The binder covers a patch of a DUF3788 domain-containing protein from a Terriglobia bacterium where β-strands meet their neighbouring loops. Lysines and arginines share this surface with tyrosines, small residues and a glutamate. The binder is a helical minibinder of 64 residues that makes most of its contacts through its second helix.

Target sequence: MSPSAFLDRGSRPTERTLEAVLGEASGSWADLRAALSSRFAPLVGRWSFSGKSHGWILKLRQKQRTVLYPVPCSGTFVASFALSEKAHEAAQGSTLPGRVLEILRTAPRYLEGRGVRIEVHDKKDLASVETLASIKMAN

Starting binder: FEGLSPEEREKAEKRIIFAIAFLIFKALDAKKDKGKATKEELELMLVLREIMDLGFEFSMRNGQ

Modelled complex:
């Protein structure tokens, strides 16, 4: 999981500080939250401090399932996924862009599945994150 | 757990709990794919998914 820009326990993100950190990525962050809320209602987000090395991480859930963890970085964000092997196999067989398929192929393996990180820089990346979220939630 | 610090013991115990939850979930998921999972087993799978999410977060934080 990529480290958050919010590394201090006392620096829990606020709407204002989050917007300042994200900068130009604030629009994409909001667009992702809206798209996921529409697809996976009811969507609930919770901030948790994940230690000094990872910082404050947002967890987006539909009921008892985690959709993804958007990680705020300076001027961008990373969409972090916990994929089961079933979901990972489905994603590798999908029409996701070749760059994303390579990320899936090389993703670190854990007992529970794979940790997949997609840096979101443009609308293409955002669409890939939404597609991957749909694949995860269907598996 | 002999010779482990309290912190190391806690991590080992959590790893065991998460591995058990994963193995049970995997067995039930295979049963579900065959159309043989009961309503109770499907409900248990929901709980196991939540536990597995916690295990995944633990693994990512601790470099397992």
């Amino acid at each position: 999981m990529s480290p958050s820009a919010f590394l201090d326990r006392g620096s829990r993100p606020t709407e204002r500080t989050l917007e300042a950190v994200l900068g130009e990525a604030s629009g994409s962050w909001a667009d992702l939250r809206a798209a996921l809320s529409s697809r996976f209602a009811p969507l609930v987000g919770r901030w948790s401090f994940s230690g000094k090395s990872h910082g404050w991480i947002l967890k987006l859930r539909q009921k008892q399932r985690t959709v993804l963890y958007p990680v705020p970085c300076s001027g961008t964000f990373v969409a972090s996924f916990a994929l089961s092997e079933k979901a990972h196999e489905a994603a590798q067989g999908s029409t996701l862009p070749g760059r994303v398929l390579e990320i899936l192929r090389t993703a670190p393996r854990y007992l529970e599945g794979r940790g997949v990180r997609i840096e979101v820089h443009d609308k293409k990346d955002l669409a890939s994150v939404e597609t991957l979220a749909s694949i995860k939630m269907a598996n | 757990f002999e010779g482990l610090s309290p912190e190391e013991r806690e991590k080992a115990e959590k790893r065991i709990i998460f591995a058990i939850a994963f193995l049970i979930f995997k067995a039930l998921d295979a049963k579900k794919d065959k159309g043989k999972a009961t309503k109770e087993e499907l409900e248990l799978m929901l709980v196991l998914r939540e536990i597995m999410d916690l295990g995944f977060e633990f693994s990512m934080r601790n470099g397992q």

Every structure and binding outcome here is computed, and none is measured. Each round mutates the best design so far, and only a predicted improvement is carried forward.

## Round 1: D53T

Binder Asp53, in helix 2, hydrogen-bonds to target Thr66, including its backbone. If the binder carried D53T, would binding get stronger?

Prediction: No, it would weaken instead. The variant cannot be placed confidently on the target. Threonine may lack the reach and charge that suit this site.

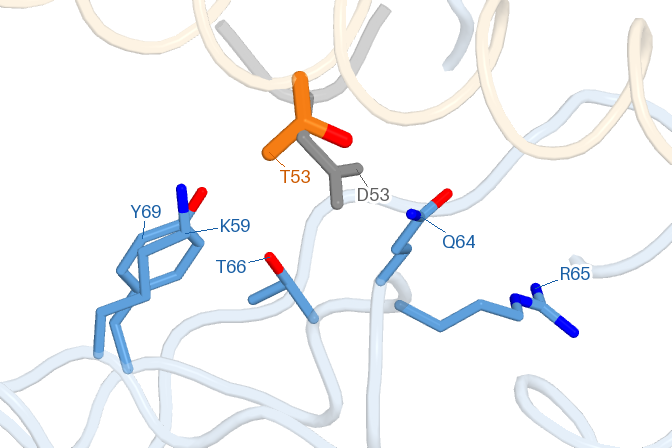
D53T laid onto the earlier pose near target Lys59, Thr66 and Tyr69, with the old side chain gray, the new one orange and target residues blue. These views use one predicted model apiece and draw its polar contacts as dashes; a bond that most other predictions lack is treated as absent in the text.

## Round 2: F22Y

Binder Phe22, in helix 1, rests against target Leu111 and Glu112. Can we order F22Y without worrying about losing binding?

Prediction: Yes, binding should hold steady. Tyr22 keeps Leu111 but leaves Glu112, which pairs with binder Arg15. Other contacts shuffle, and the gains may offset the losses.

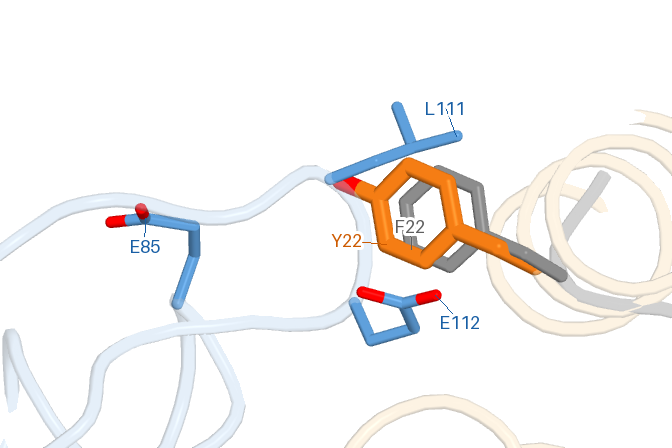
F22Y beside target Glu85, Leu111 and Glu112.

## Round 3: V47T

Binder Val47, in helix 2, has no lasting target contact. Does V47T make the binder stickier?

Prediction: No, about equally sticky. Thr47 only grazes target Gln64, so its hydroxyl probably has little to do.

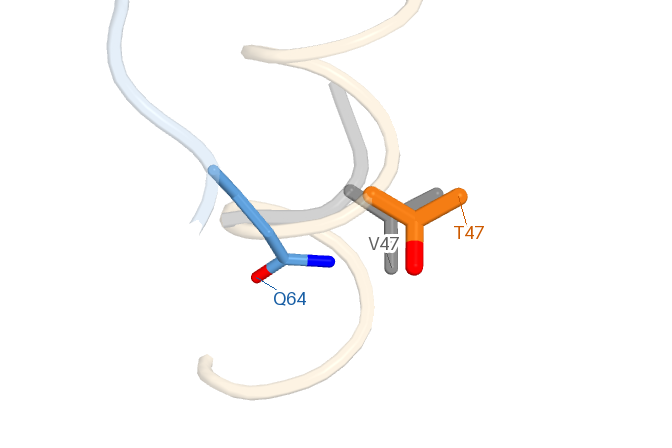
V47T beside target Gln64.

## Round 4: S59G

Binder Ser59, late in helix 2, sits against target Tyr110. Does S59G damage the interface?

Prediction: Yes, binding likely suffers. No reliable bound arrangement emerges. Glycine removes the side chain and may also loosen the helix.

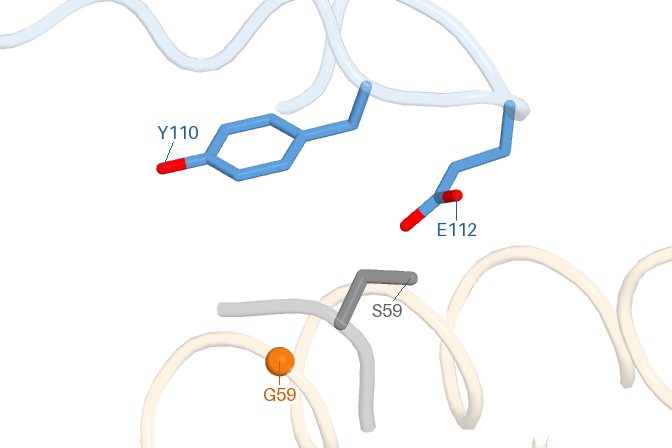
S59G beside target Tyr110 and Glu112.

## Round 5: E57L

Binder Glu57, in helix 2, lies against target Lys59 and Tyr69, forming a salt bridge with the first and a hydrogen bond with the second. Would E57L be preferred over the best design so far?

Prediction: No, the existing design binds far better. The variant's placement is uncertain. Leucine can make neither polar interaction, and this design seems to depend on them.

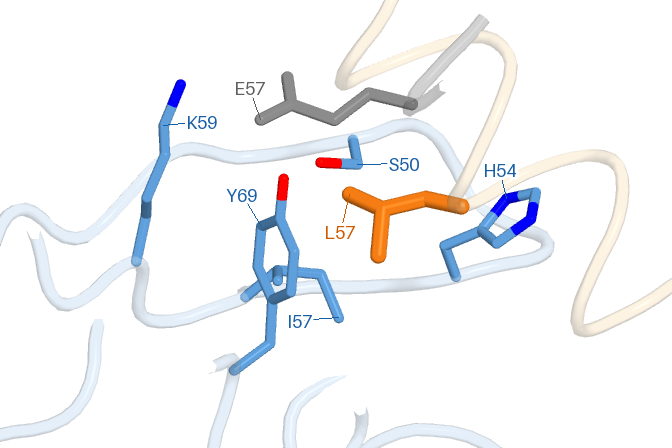
E57L among target Ile57, Lys59 and Tyr69.

## Round 6: R49Q

Binder Arg49, in helix 2, touches target Arg65 although both are positive. Does R49Q gain or lose affinity?

Prediction: Neither; affinity is essentially unchanged. Gln49 brushes target Gln64, and binder Glu50 settles against target Arg61. Relief from repulsion may balance the lost packing.

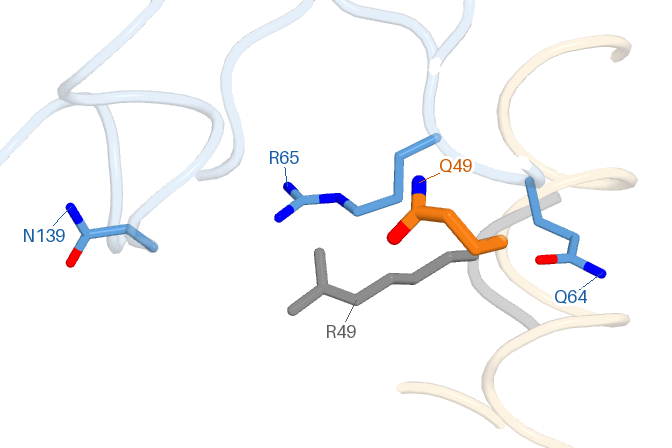
R49Q near target Gln64, Arg65 and Asn139.

## Round 7: L54F

Binder Leu54, in helix 2, just reaches target Lys59. Would L54F strengthen binding?

Prediction: No, binding would stay about the same. Phe54 finds no consistent partner, which suggests that this position is peripheral.

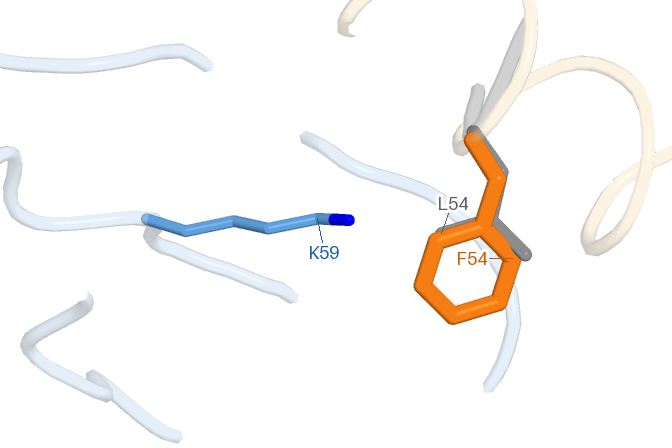
L54F near target Lys59.

## Round 8: D53G

Return to binder Asp53 and its hydrogen bonds with target Thr66. Can we order D53G without risking binding?

Prediction: No, binding likely drops. As with threonine, the bound position is unresolved. Both mutations remove the carboxylate, a plausible common cause.

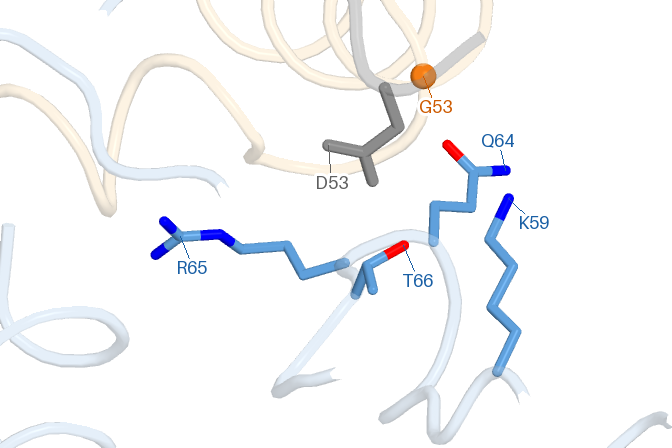
D53G laid onto the earlier pose near target Arg65 and Thr66.

## Round 9: E57D

Binder Glu57 reaches both Lys59 and Tyr69 on the target. Does E57D, with the same charge on a shorter side chain, make the binder stickier?

Prediction: No, less sticky. There is no dependable pose to inspect, but this design apparently needs glutamate's length as well as its charge.

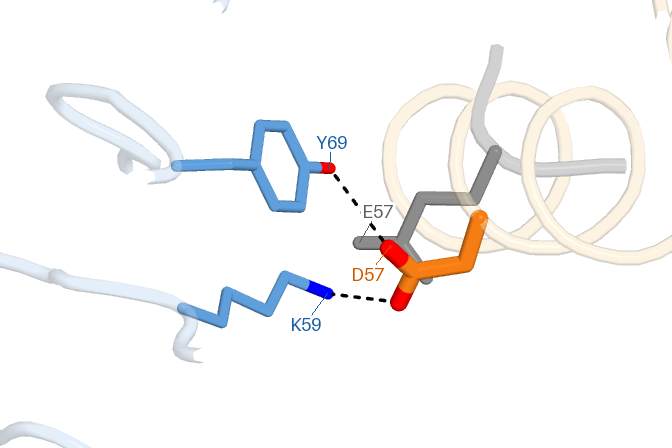
E57D beside target Lys59 and Tyr69.

## Round 10: S59L

Binder Ser59 offers target Tyr110 a small polar neighbour. Does S59L harm the interface?

Prediction: Yes, binding likely suffers greatly. The complex is too uncertain to assign contacts. A branched, oily side chain may fit poorly so near the charged target Glu112.

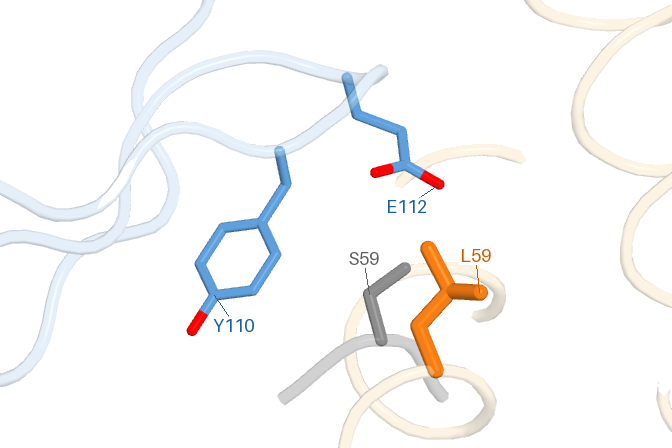
S59L laid onto the earlier pose beside target Tyr110 and Glu112.

## Round 11: I20T

Binder Ile20, in helix 1, has no regular partner on the target. Would I20T be preferred over the best design so far?

Prediction: No; neither binds better. Thr20 also stays clear of the target, which probably explains the tie.

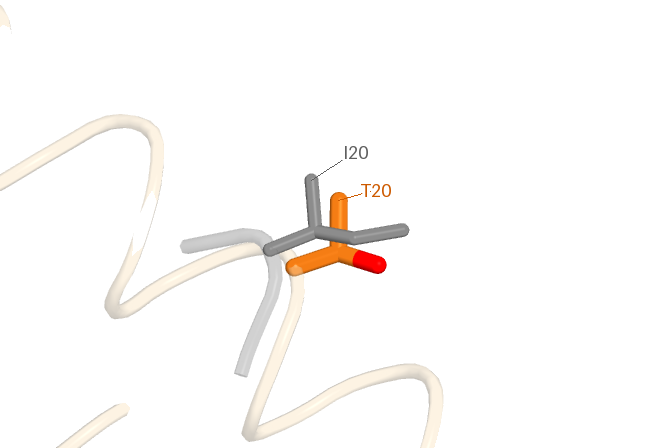
I20T, with no target residue close enough to draw.

## Round 12: E50Q

Binder Glu50, in helix 2, forms a salt bridge with target Arg61. Does E50Q gain or lose affinity?

Prediction: Neither; affinity stays level. Neutral Gln50 leans on target Gln64 instead, so the bridge appears dispensable here.

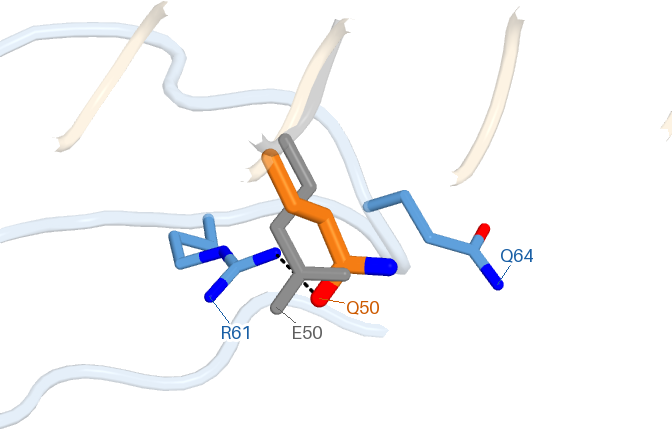
E50Q beside target Arg61 and Gln64.

## Round 13: F56I

Binder Phe56, in helix 2, contacts target Ala82, Tyr110, Glu112, Gly113 and Arg114. If the binder carried F56I, would binding get stronger?

Prediction: Yes, it would get stronger. Ile56 keeps these partners except Arg114. Binder Glu50 takes over the hydrogen bonds to target Thr66 from Asp53, binder Met52 meets target Glu112, and binder Glu57 loses its salt bridge. The smaller hydrophobic side chain may let the helix seat more comfortably. F56I is carried forward.

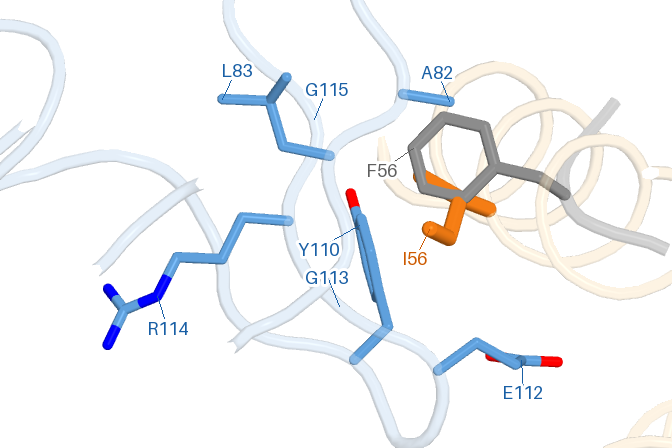
F56I among target Ala82, Tyr110, Glu112, Gly113 and Arg114.

## Round 14: S59R

Binder Ser59 still rests on target Tyr110. Can we order S59R without fear of losing binding?

Prediction: Yes, binding should improve. Arg59 keeps Tyr110 and adds packing and a salt bridge with target Glu112. Unlike leucine, arginine has a flexible stem and a complementary charge, which likely accounts for the gain. S59R joins F56I.

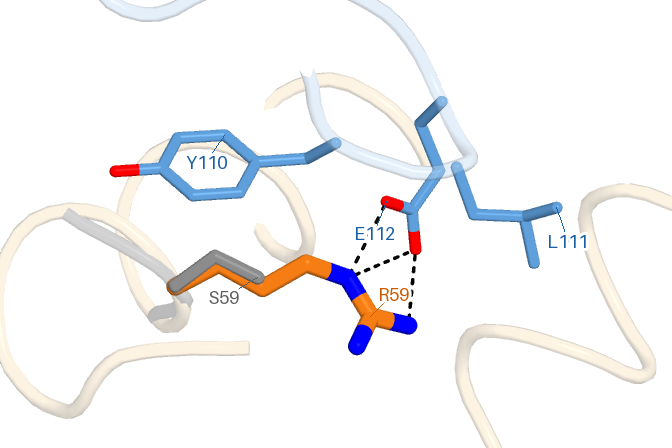
S59R beside target Tyr110, Leu111 and Glu112.

## Round 15: M52N

Binder Met52, in helix 2, now touches target Glu112. Does M52N make the binder stickier?

Prediction: Yes, stickier. Asn52 retains that contact, and binder Glu50 gains packing against target Arg65. A compact amide may suit the charged neighbour better than methionine does. M52N is kept too.

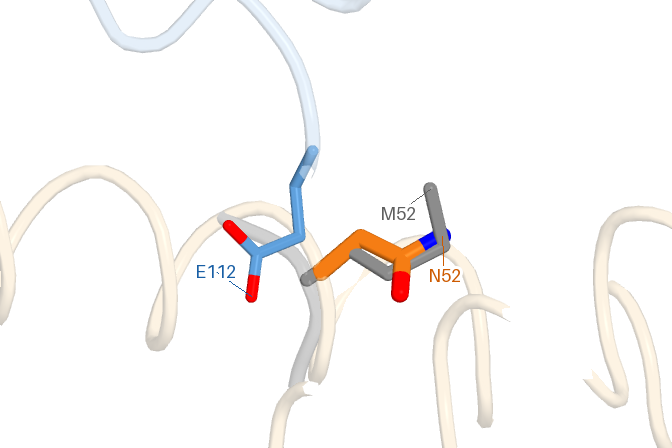
M52N beside target Glu112.

## Round 16: E57V

Binder Glu57 now lies against target Met1 and Tyr69. Does E57V damage the interface?

Prediction: No, binding likely holds. Val57 keeps both contacts. Leucine and aspartate were tried while Glu57 bridged to target Lys59; with that bridge already gone, packing may suffice. Glu57 stays.

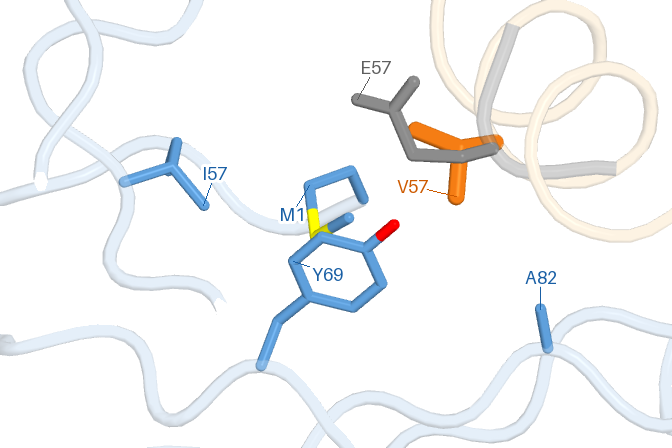
E57V among target Met1, Ile57, Tyr69 and Ala82.

## Round 17: R49Y

Binder Arg49 remains against target Arg65. Would R49Y be preferred over the best design so far?

Prediction: No, the existing design binds better. Tyr49 still touches Arg65, but binder Glu50, Glu57 and Met60 lose their packing with target Arg65, Met1 and Arg117, respectively. Although Glu57 regains its hydrogen bond to target Tyr69, the rigid ring may nudge the helix out of place.

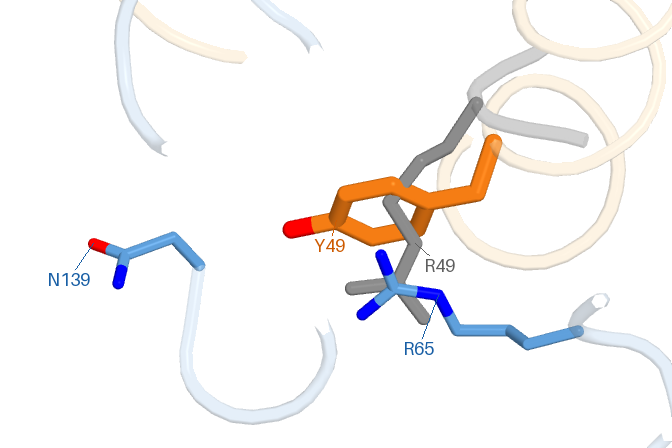
R49Y near target Arg65 and Asn139.

## Round 18: I56F

Binder Ile56 sits against target Ala82, Glu112 and Gly113. Does I56F, restoring the original residue, gain or lose affinity?

Prediction: It loses a great deal of affinity. The ring adds target Leu83, Tyr110 and Arg114, but binder Glu50 leaves target Arg65 and hands the Thr66 hydrogen bonds back to binder Asp53. How the helix sits seems to matter more than how much one side chain touches.

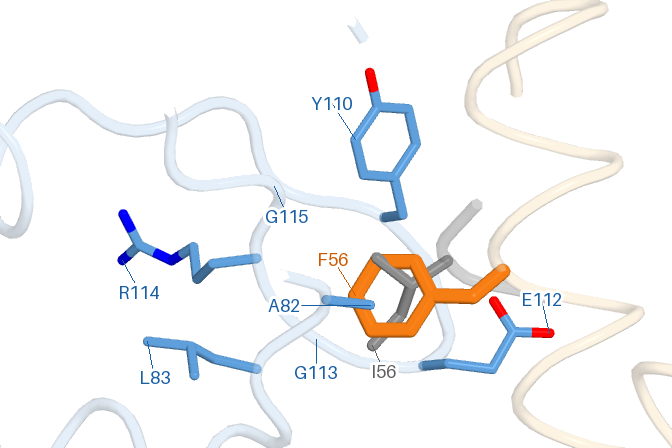
I56F among target Ala82, Leu83, Tyr110, Glu112 and Arg114.

## Round 19: R61W

Binder Arg61, near the end of helix 2, contacts target Met1 and His54. Would R61W strengthen binding?

Prediction: No, it would weaken sharply. Trp61 spreads over target Ser50, His54, Ile57 and Tyr69, with a backbone hydrogen bond to His54. Binder Glu57 recovers its polar bonds, yet binder Glu50, Asn52 and Glu57 each lose packing. Tryptophan's bulk may shift the helix, though the contacts hardly explain so large a drop.

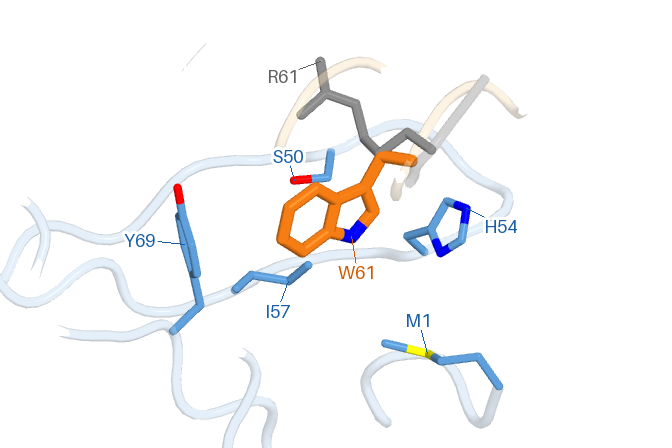
R61W among target Met1, Ser50, His54, Ile57 and Tyr69.

## What the target wants

The best design overall is M52N+F56I+S59R, predicted to bind far better than the start, with a confidently modelled interface.

Final binder: FEGLSPEEREKAEKRIIFAIAFLIFKALDAKKDKGKATKEELELMLVLREINDLGIEFRMRNGQ

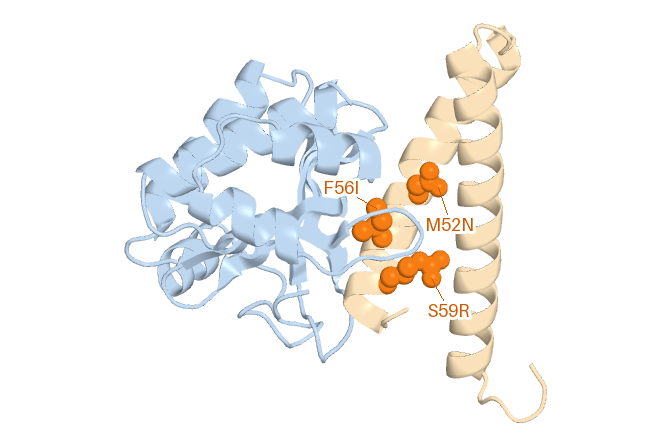
The final complex, with the target pale blue, the binder pale orange and the side chains changed by M52N+F56I+S59R as orange spheres.

The predictions favor an interface carried by helix 2. Facing the target loop from Tyr110 to Gly113, they favor a medium-sized hydrophobic isoleucine at binder position 56, an arginine at 59 to pair with target Glu112, and a small polar asparagine at 52. Binder Phe22, for which tyrosine also serves, and the untested Met60 complete the packing on that loop.

Toward the target's basic side, binder Glu50 hydrogen-bonds to target Thr66, and binder Asp53 pairs with target Lys136. The starting design appears to need acids at 53 and 57, whereas the improved one tolerates valine at 57. Mutations at binder positions 20, 47 and 54 make little predicted difference.

The predictions argue against threonine or glycine at binder position 53, glycine or leucine at 59, and the aromatic rings tried at 49, 56 and 61, even where a ring touches more of the target.